Client: The target is a phage tail assembly protein, possibly just one domain of it. The binder is a 91-residue minibinder.
Target sequence: MSASFDITRVNDNEYRVRTEAEGQSVESLFRMNPDLQGRLGGPEADEVAVVEATARFLSRHQSVIDFPPMIDLEDILATYDDAPEQIQRLLADDSPGA
Starting binder: MSYREEYEEIYEEMVRKFRKGGREELVEEAERIYEYYVGRESKDAFFNFLQYMKYLMYKYEEDEEFRRFKREAEKRMREILRRYFRKEGRQ

Backbone model:
């Protein structure tokens, strides 16, 4: 609920997502297909914002402590039918007045 | 059940390559992960299992043959994830 994600781009399409939840630190490498990332955020969306919304979506399905050490956006979208819609809602909530 | 046979082929080939490469620590880790996750019947556990398989392949030293295997395996695993939500209604 109060999870904070520290996101750093480490390569093209690869982001290190580090979080601290209740005194524990977890780190995952998110691999973000650029076409899918662009579809979720649109032409003006911040790449990091899309990664953050994706991580926040996954945290609704499982505890951050259980995140695997590597996560692919394509696999999230293949697994959860409502992921595009929910990630886009999270992007809108991140913007005041959206 | 049919998705089990498909990912088991990928898993067995991955382990075979780890053994050929002398990476017994990766073989042991793969067997522990398989035993822990395969008996669980949840969507999230299955998703995590396949991400861990990708991670193990990521830790292996790359060569041309393994890189090709990894690319094909990742593509096949994504197809398995898509079919996991579709019940066996089309035969």
């Amino acid at each position: 609920m109060s999870a904070s994600f520290d996101i750093t781009r480490v390569n093209d399409n690869e982001y290190r997502v580090r979080t601290e939840a209740e005194g524990q630190s977890v780190e995952s490498l998110f691999r973000m297909n650029p076409d899918l990332q662009g579809r979720l955020g649109g032409p003006e969306a911040d790449e990091v914002a899309v990664v953050e919304a994706t991580a926040r979506f996954l945290s609704r399905h499982q505890s951050v402590i259980d995140f695997p050490p590597m996560i692919d956006l394509e696999d999230i979208l293949a697994t959860y039918d409502d992921a595009p819609e929910q990630i886009q809602r999270l992007l809108a909530d991140d913007s005041p007045g959206a | 059940m049919s998705y089990r046979e498909e990912y088991e082929e990928i898993y067995e080939e991955m382990v075979r390559k780890f053994r050929k490469g002398g990476r017994e620590e990766l073989v042991e880790e793969a067997e522990r992960i398989y035993e822990y996750y395969v008996g669980r019947e949840s969507k999230d556990a299955f998703f995590n299992f396949l991400q861990y398989m990708k991670y193990l392949m990521y830790k292996y030293e790359e060569d041309e043959e393994f890189r090709r295997f990894k690319r094909e395996a990742e593509k096949r695993m994504r197809e398995i994830l898509r079919r996991y939500f579709r019940k066996e209604g089309r035969q």
How does the starting design sit?

Consultant: Mostly through its third helix, with the fourth alongside. On helix 3, the binder's F47 lies against the target's L58, D75, I76 and T79, while Y52 and Y55 cover P68, P69 and M70. Q51 hydrogen-bonds to D75 and to the backbone of D72. K54 forms salt bridges with D72 and D75, though it also sits near R31, a like charge. Y58 rests on L29 and M70. On helix 4, the binder's E74 pairs with the target's R31, and R78 with the target's E74. Both the structures and the binding effects here are computed, not measured, so take every verdict as a prediction.

Client: I only have budget for variants that improve binding. Does R82F, on helix 4, qualify?

Consultant: It qualifies; predicted binding goes up, and R82F joins the incumbent. The original arginine only grazes the target's A78, whereas the phenylalanine rests firmly against it. A likely reason is that an apolar ring suits alanine's small apolar side chain better than a charged group does. It is one small contact, so hold that reading loosely.

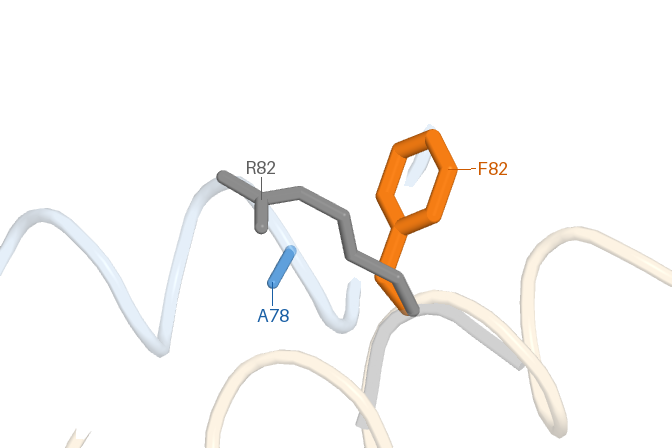
R82F on the binder, with the old arginine in gray, the new phenylalanine in orange and the target's A78 in blue. Only one of the repeated predictions is pictured each time, with dashes for its possible hydrogen bonds; the discussion ignores those that don't recur across predictions.

Client: Would the K54I+F85Y variant be preferred over the incumbent for engaging the target?

Consultant: No, the incumbent is predicted to bind better, and it stays. K54 bridges the target's D72 and D75; I54 only skims them. On helix 4, F85 lightly touches T79, and Y85 has no lasting contact. Elsewhere, N48 loses a hydrogen bond to the backbone of D66, and Y58 comes away from L29. Isoleucine has no charge to offer two acids, which probably hurts, but the two mutations come together and the blame can't be divided.

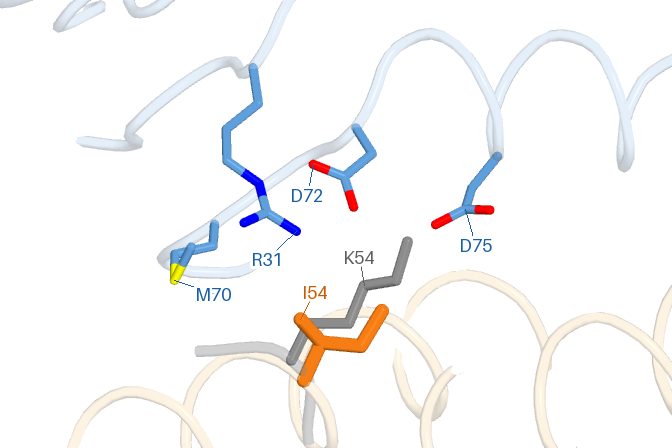
K54I on the binder, facing the target's R31, M70, D72 and D75.

Client: What's the binding verdict on Y52F+F82R? The second mutation puts the original arginine back.

Consultant: Indifferent: no real change is predicted, so the incumbent keeps Y52 and F82. F52 still covers the target's P68 and P69, which suggests that the ring matters more there than tyrosine's hydroxyl. R82 lies against A78 this time. Nearby, R78 gains salt bridges with D72 and D75, while R86 loses its hydrogen bond to the backbone of L77 and its packing against D81. Two mutations could be offsetting each other, so neither is proven neutral.

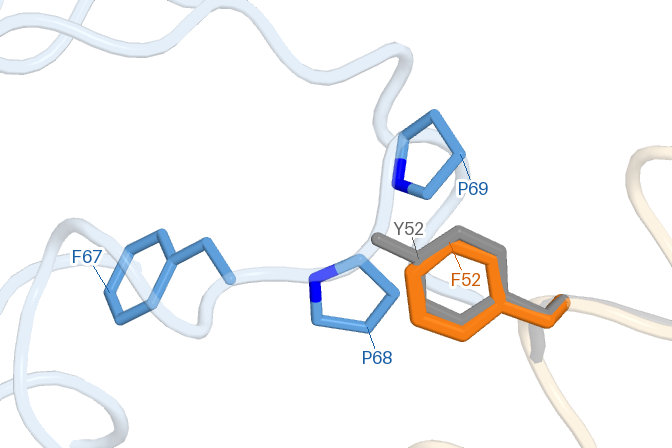
Y52F on the binder, beside the target's F67, P68 and P69.

Client: Weaker or stronger: the binder with Y52I, which swaps that same ring for a branched aliphatic chain?

Consultant: Weaker, by prediction, and the incumbent stands. Y52 lies across the target's P68 and P69; I52 merely brushes them. This is a single mutation, so the loss belongs to position 52. The likely cause is the missing aromatic ring, since isoleucine is apolar too but offers the prolines no broad, flat face. R86 also loses its hydrogen bond to the backbone of L77.

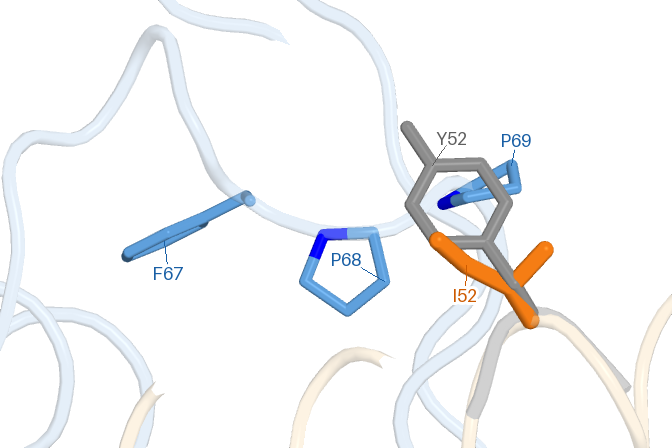
Y52I on the binder, beside the target's F67, P68 and P69.

Client: Is Y55M an upgrade? It sits one turn further along helix 3.

Consultant: No, a downgrade in the predictions; the incumbent stays. The local contacts don't explain it well, because M55 still reaches the target's P69 and M70, as Y55 does. L81 even picks up A78 and T79. Against that, Y58 drops L29 and R86 loses the backbone of L77. Losing the aromatic ring may make the contact at P69 and M70 poorer, but that is a guess.

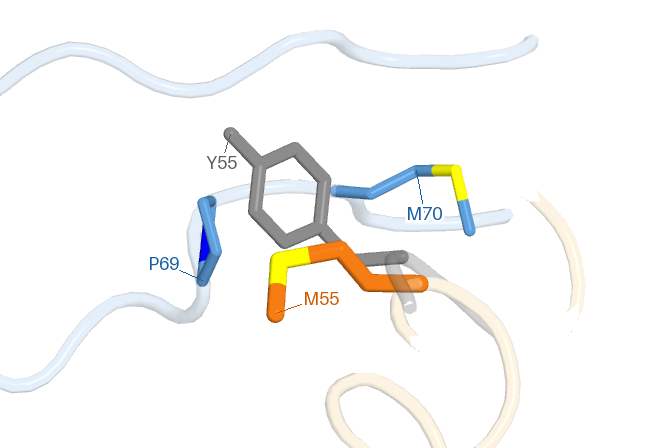
Y55M on the binder, next to the target's P69 and M70.

Client: If L81R, on helix 4, were the only difference from the incumbent, would binding remain the same?

Consultant: No, it would be expected to decrease, so L81 stays. The leucine rests against the target's D75; R81 finds no lasting partner, and the whole binder shifts. In the new pose, the binder's E74 loses its salt bridge with R31, and R78 no longer lies along the target's E74. Q51 gains I71. Perhaps a longer, charged chain can't be accommodated where leucine sat, though the shift makes a single cause hard to isolate.

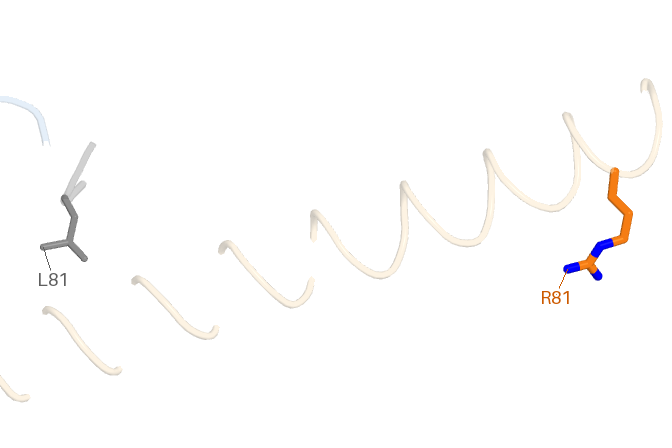
L81R on the binder, with the old binder laid onto the new pose and no target residue close enough to be drawn.

Client: I only have budget for improvements. Does D44E+Y60V qualify? One residue is on helix 3, the other in a loop.

Consultant: It qualifies; predicted binding goes up, and both mutations enter the incumbent. D44 touches the target's H61 and hydrogen-bonds to Y80. E44 keeps both and adds Q62, plausibly because glutamate carries the same charge on a longer chain. Position 60 touches nothing on the target before or after, so the contacts can't say whether Y60V helps. There are small costs: F47 leaves T79, and R86 loses its bond to the backbone of L77.

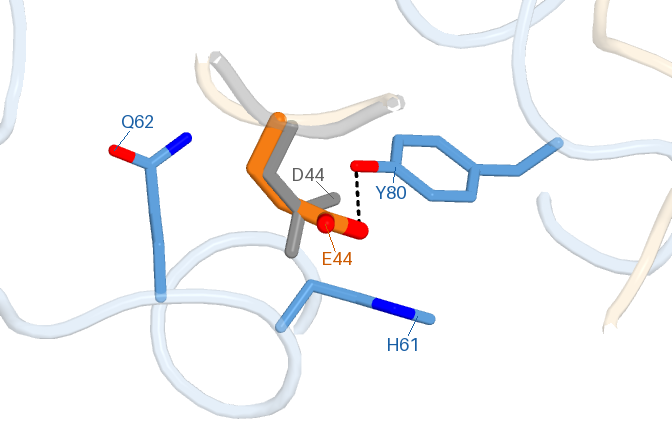
D44E on the binder, near the target's H61, Q62 and Y80.

Client: Would the E74D variant be preferred over the incumbent for engaging the target? It keeps the charge but shortens the chain.

Consultant: No, the incumbent is predicted to bind better and is retained. The binder's E74 holds a salt bridge with the target's R31; D74 loses it, yet remains near D72, a like charge. The shorter side chain probably falls short of the arginine. Y58 rearranges as well, leaving E14 and L29 to touch and hydrogen-bond with R31, while F85 settles against T79. Those gains don't appear to compensate.

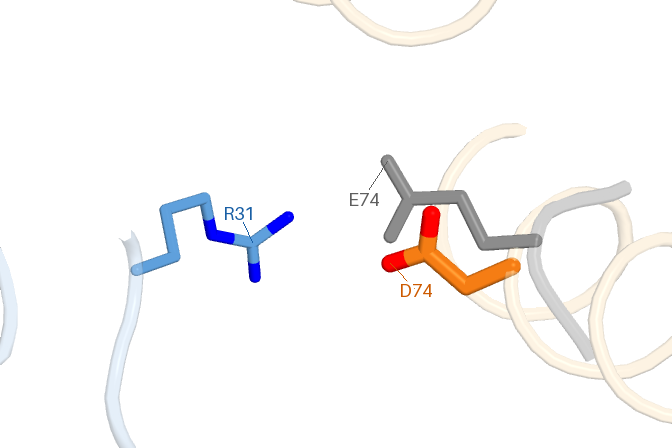
E74D on the binder, facing the target's R31.

Client: What's the binding verdict on Y52R+K54G?

Consultant: Unfavorable: far weaker binding is predicted, and the incumbent is unchanged. R52 does respectably, still covering the target's P68 and P69 and adding a hydrogen bond to the backbone of D66. G54 has no side chain, so the salt bridges with D72 and D75 vanish, which is the likelier source of trouble. E44 also lets go of H61, Q62 and its hydrogen bond to Y80. Since the mutations are paired, R52 isn't cleared.

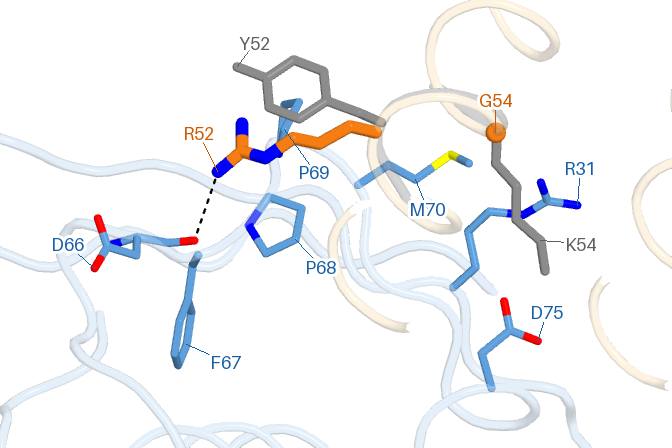
Y52R and K54G on the binder, with the target's R31, D66, F67, P68, P69, M70 and D75.

Client: Weaker or stronger: the binder with K54F alone?

Consultant: Far weaker, by prediction, so K54 stays. Here position 54 is isolated. The lysine's salt bridges with the target's D72 and D75 disappear, and F54 only grazes those acids, R31 and M70. An uncharged ring probably can't replace a positive charge facing two negative ones. E44 also loses H61 and its hydrogen bond to Y80, so the damage spreads along helix 3.

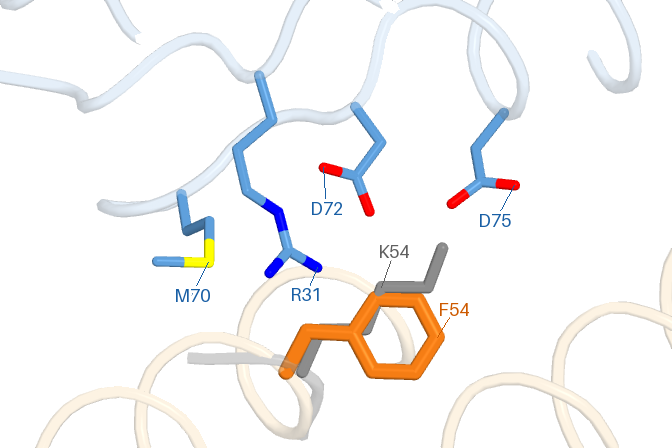
K54F on the binder, facing the target's R31, M70, D72 and D75.

Client: Is Y55G+E74D an upgrade? The aspartate returns, now with a glycine at 55.

Consultant: No, a severe downgrade in the predictions; the incumbent holds. G55 loses P69 and only skims M70, while D74 keeps no lasting contact with the target. Y58 again swaps E14 for R31. E74D alone is predicted worse, but this pair is far worse, which suggests that removing the side chain at 55 adds a substantial penalty of its own.

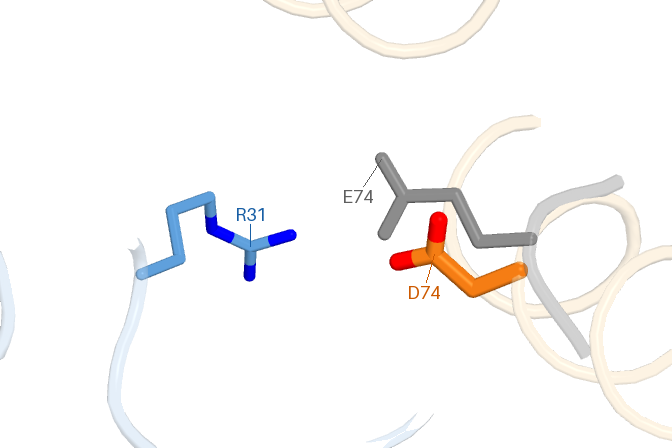
E74D on the binder, facing the target's R31.

Client: If E44I+K54W were the only difference from the incumbent, would binding remain the same?

Consultant: No, it would be expected to decrease by a large margin, and neither mutation is kept. W54 leans on the target's M70 and hydrogen-bonds to D75, but the salt bridges with D72 and D75 are gone. I44 only brushes H61, Q62 and Y80, and can't hydrogen-bond through its side chain as glutamate does. N48 also loses the backbone of D66. Both changes look costly, but their shares can't be separated.

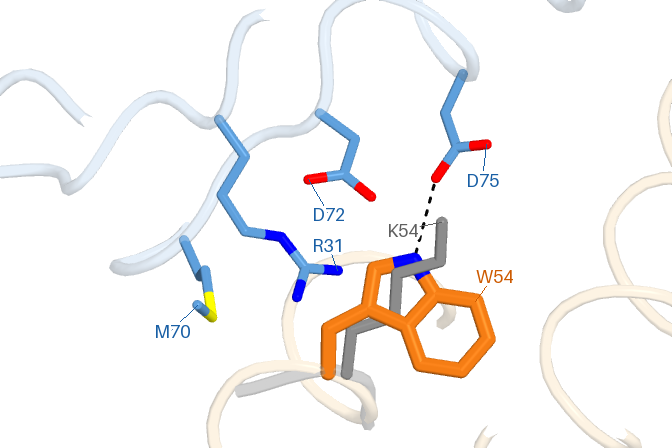
K54W on the binder, facing the target's R31, M70, D72 and D75.

Client: I only have budget for improvements. Does K43R+Y55W qualify?

Consultant: It doesn't; predicted binding is flat, and the incumbent stays. R43 keeps K43's contacts with the target's T79 and Y80, and W55 keeps Y55's with P69 and M70. Each swap preserves character, positive for positive and aromatic for aromatic, which may be why little changes. E44 does lose Q62 and its hydrogen bond to Y80, so a small gain could be hiding a small loss.

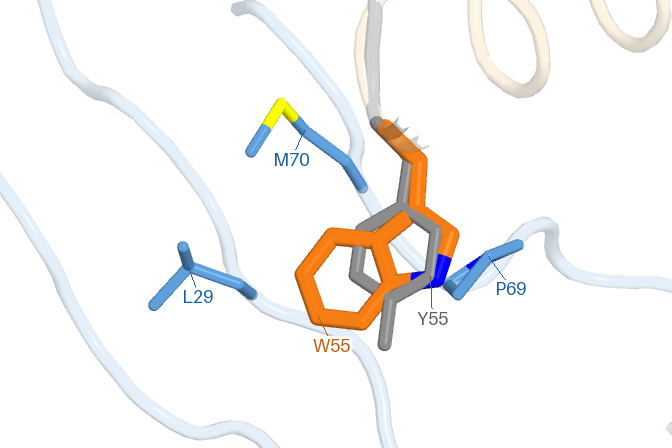
Y55W on the binder, near the target's L29, P69 and M70.

Client: Would the L81P+F85L variant be preferred over the incumbent for engaging the target?

Consultant: No, the incumbent is predicted to bind better and carries on. P81 loses L81's contact with the target's D75, and L85 has no lasting contact where F85 at least grazes T79. E44 loses Q62 and its hydrogen bond to Y80, and N48 loses the backbone of D66. Proline tends to disrupt a helix, so it is the prime suspect, but F85L comes with it.

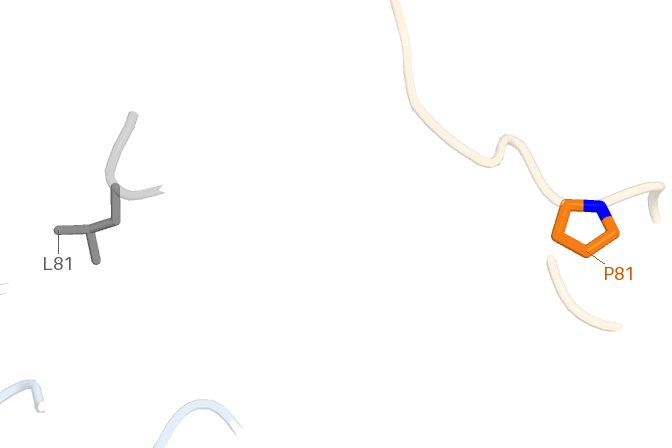
L81P on the binder, with the old binder laid onto the new pose and no target residue close enough to be drawn.

Client: What's the binding verdict on Y58W, near the end of helix 3?

Consultant: Indifferent: no real change is predicted, so Y58 remains. W58 keeps the hydrogen bond to the target's E14 and the packing against L29 and M70. Tryptophan is also aromatic and able to hydrogen-bond, which fits the flat result. E44 loses H61 and its hydrogen bond to Y80, without a visible penalty overall.

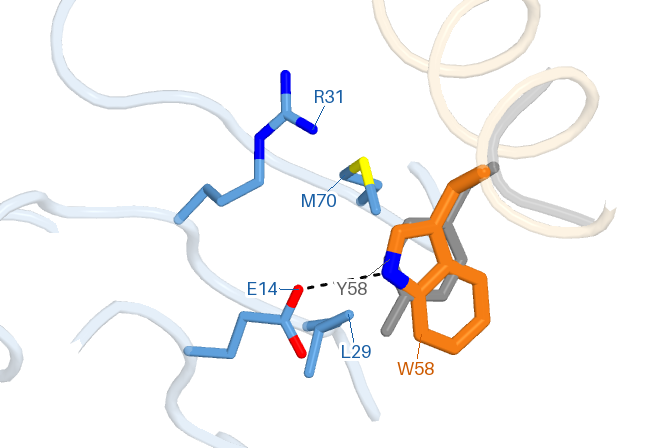
Y58W on the binder, near the target's E14, L29, R31 and M70.

Client: Weaker or stronger: the binder with F47I+Q51M, both on helix 3?

Consultant: Weaker, by prediction; the incumbent stays. I47 gives up the target's L58 and I76, keeping D75 and gaining T79. M51 touches P68, I71, D72 and D75, but loses Q51's hydrogen bonds to D75 and to the backbone of D72. Methionine can't replace glutamine's polar amide, a plausible part of the loss. The smaller side chain at 47 may contribute too; the pair doesn't tell us how much.

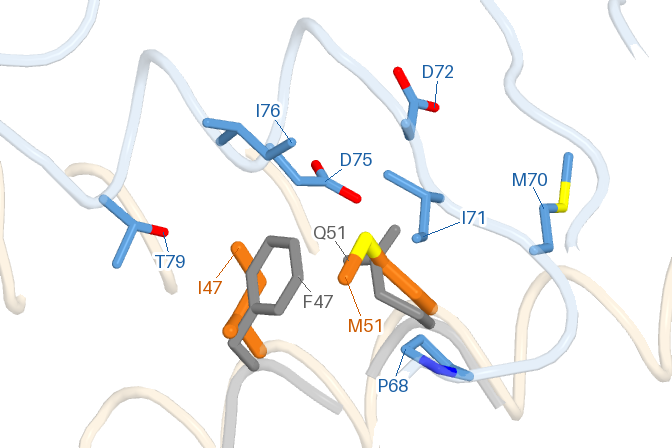
F47I and Q51M on the binder, with the target's P68, M70, I71, D72, D75, I76 and T79.

Client: Is Y7K+Y58R an upgrade? Position 7 is on helix 1.

Consultant: Yes, a predicted upgrade, and both mutations are carried forward. R58 trades Y58's hydrogen bond to the target's E14 for a salt bridge and still rests on L29, though it leaves M70. Opposite charges are the likely attraction. K54 now covers M70, and F85 settles against T79. Position 7 touches nothing on the target either way, so any contribution from Y7K is unexplained.

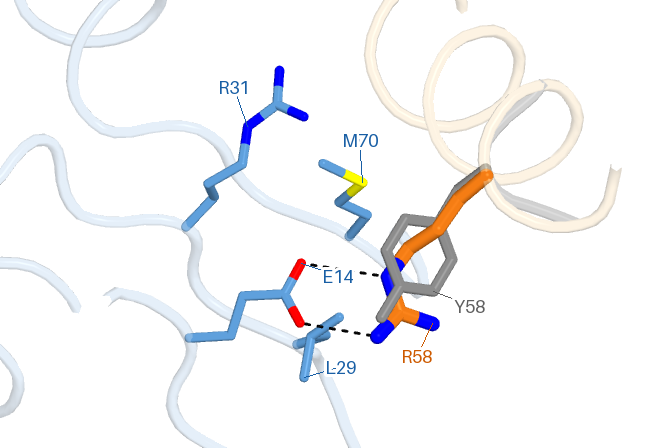
Y58R on the binder, near the target's E14, L29, R31 and M70.

Client: So which design comes out best overall?

Consultant: This last one, carrying Y7K, D44E, Y58R, Y60V and R82F. It is predicted to bind far better than the starting design, with a confident modelled interface.
Best design: MSYREEKEEIYEEMVRKFRKGGREELVEEAERIYEYYVGRESKEAFFNFLQYMKYLMRKVEEDEEFRRFKREAEKRMREILFRYFRKEGRQ

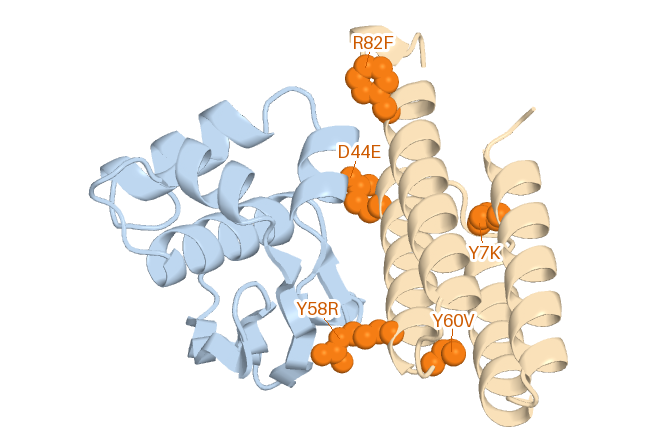
The whole complex, with the target in pale blue, the binder in pale orange and the side chains that differ from the start as orange spheres.

Client: What does this target want from a binder?

Consultant: The predictions favor a helix 3 that matches the target's patches in turn. At 54, keep lysine for D72 and D75: every replacement tried is predicted to lose, and phenylalanine fails badly on its own. At 52, favor an aromatic ring over P68 and P69; isoleucine is worse. At 55, favor an aromatic too: methionine is worse alone, and glycine appears costly.

At 58, tyrosine and tryptophan look equivalent, while arginine, facing E14, comes with a gain shared with Y7K. At 44, glutamate is favored for H61, Q62 and Y80, though its gain is shared with Y60V. Keeping F47 and Q51 is prudent, since replacing both together hurts.

On helix 4, the binder's E74 needs its full length to reach R31, and L81 should stay leucine: arginine is worse alone, and proline is worse alongside F85L. Phenylalanine at 82 helps when added, but its reversal alongside Y52F is flat, so that preference is modest.

Above all, avoid removing the positive charge facing D72 and D75, or stripping the side chains that cover P68, P69 and M70.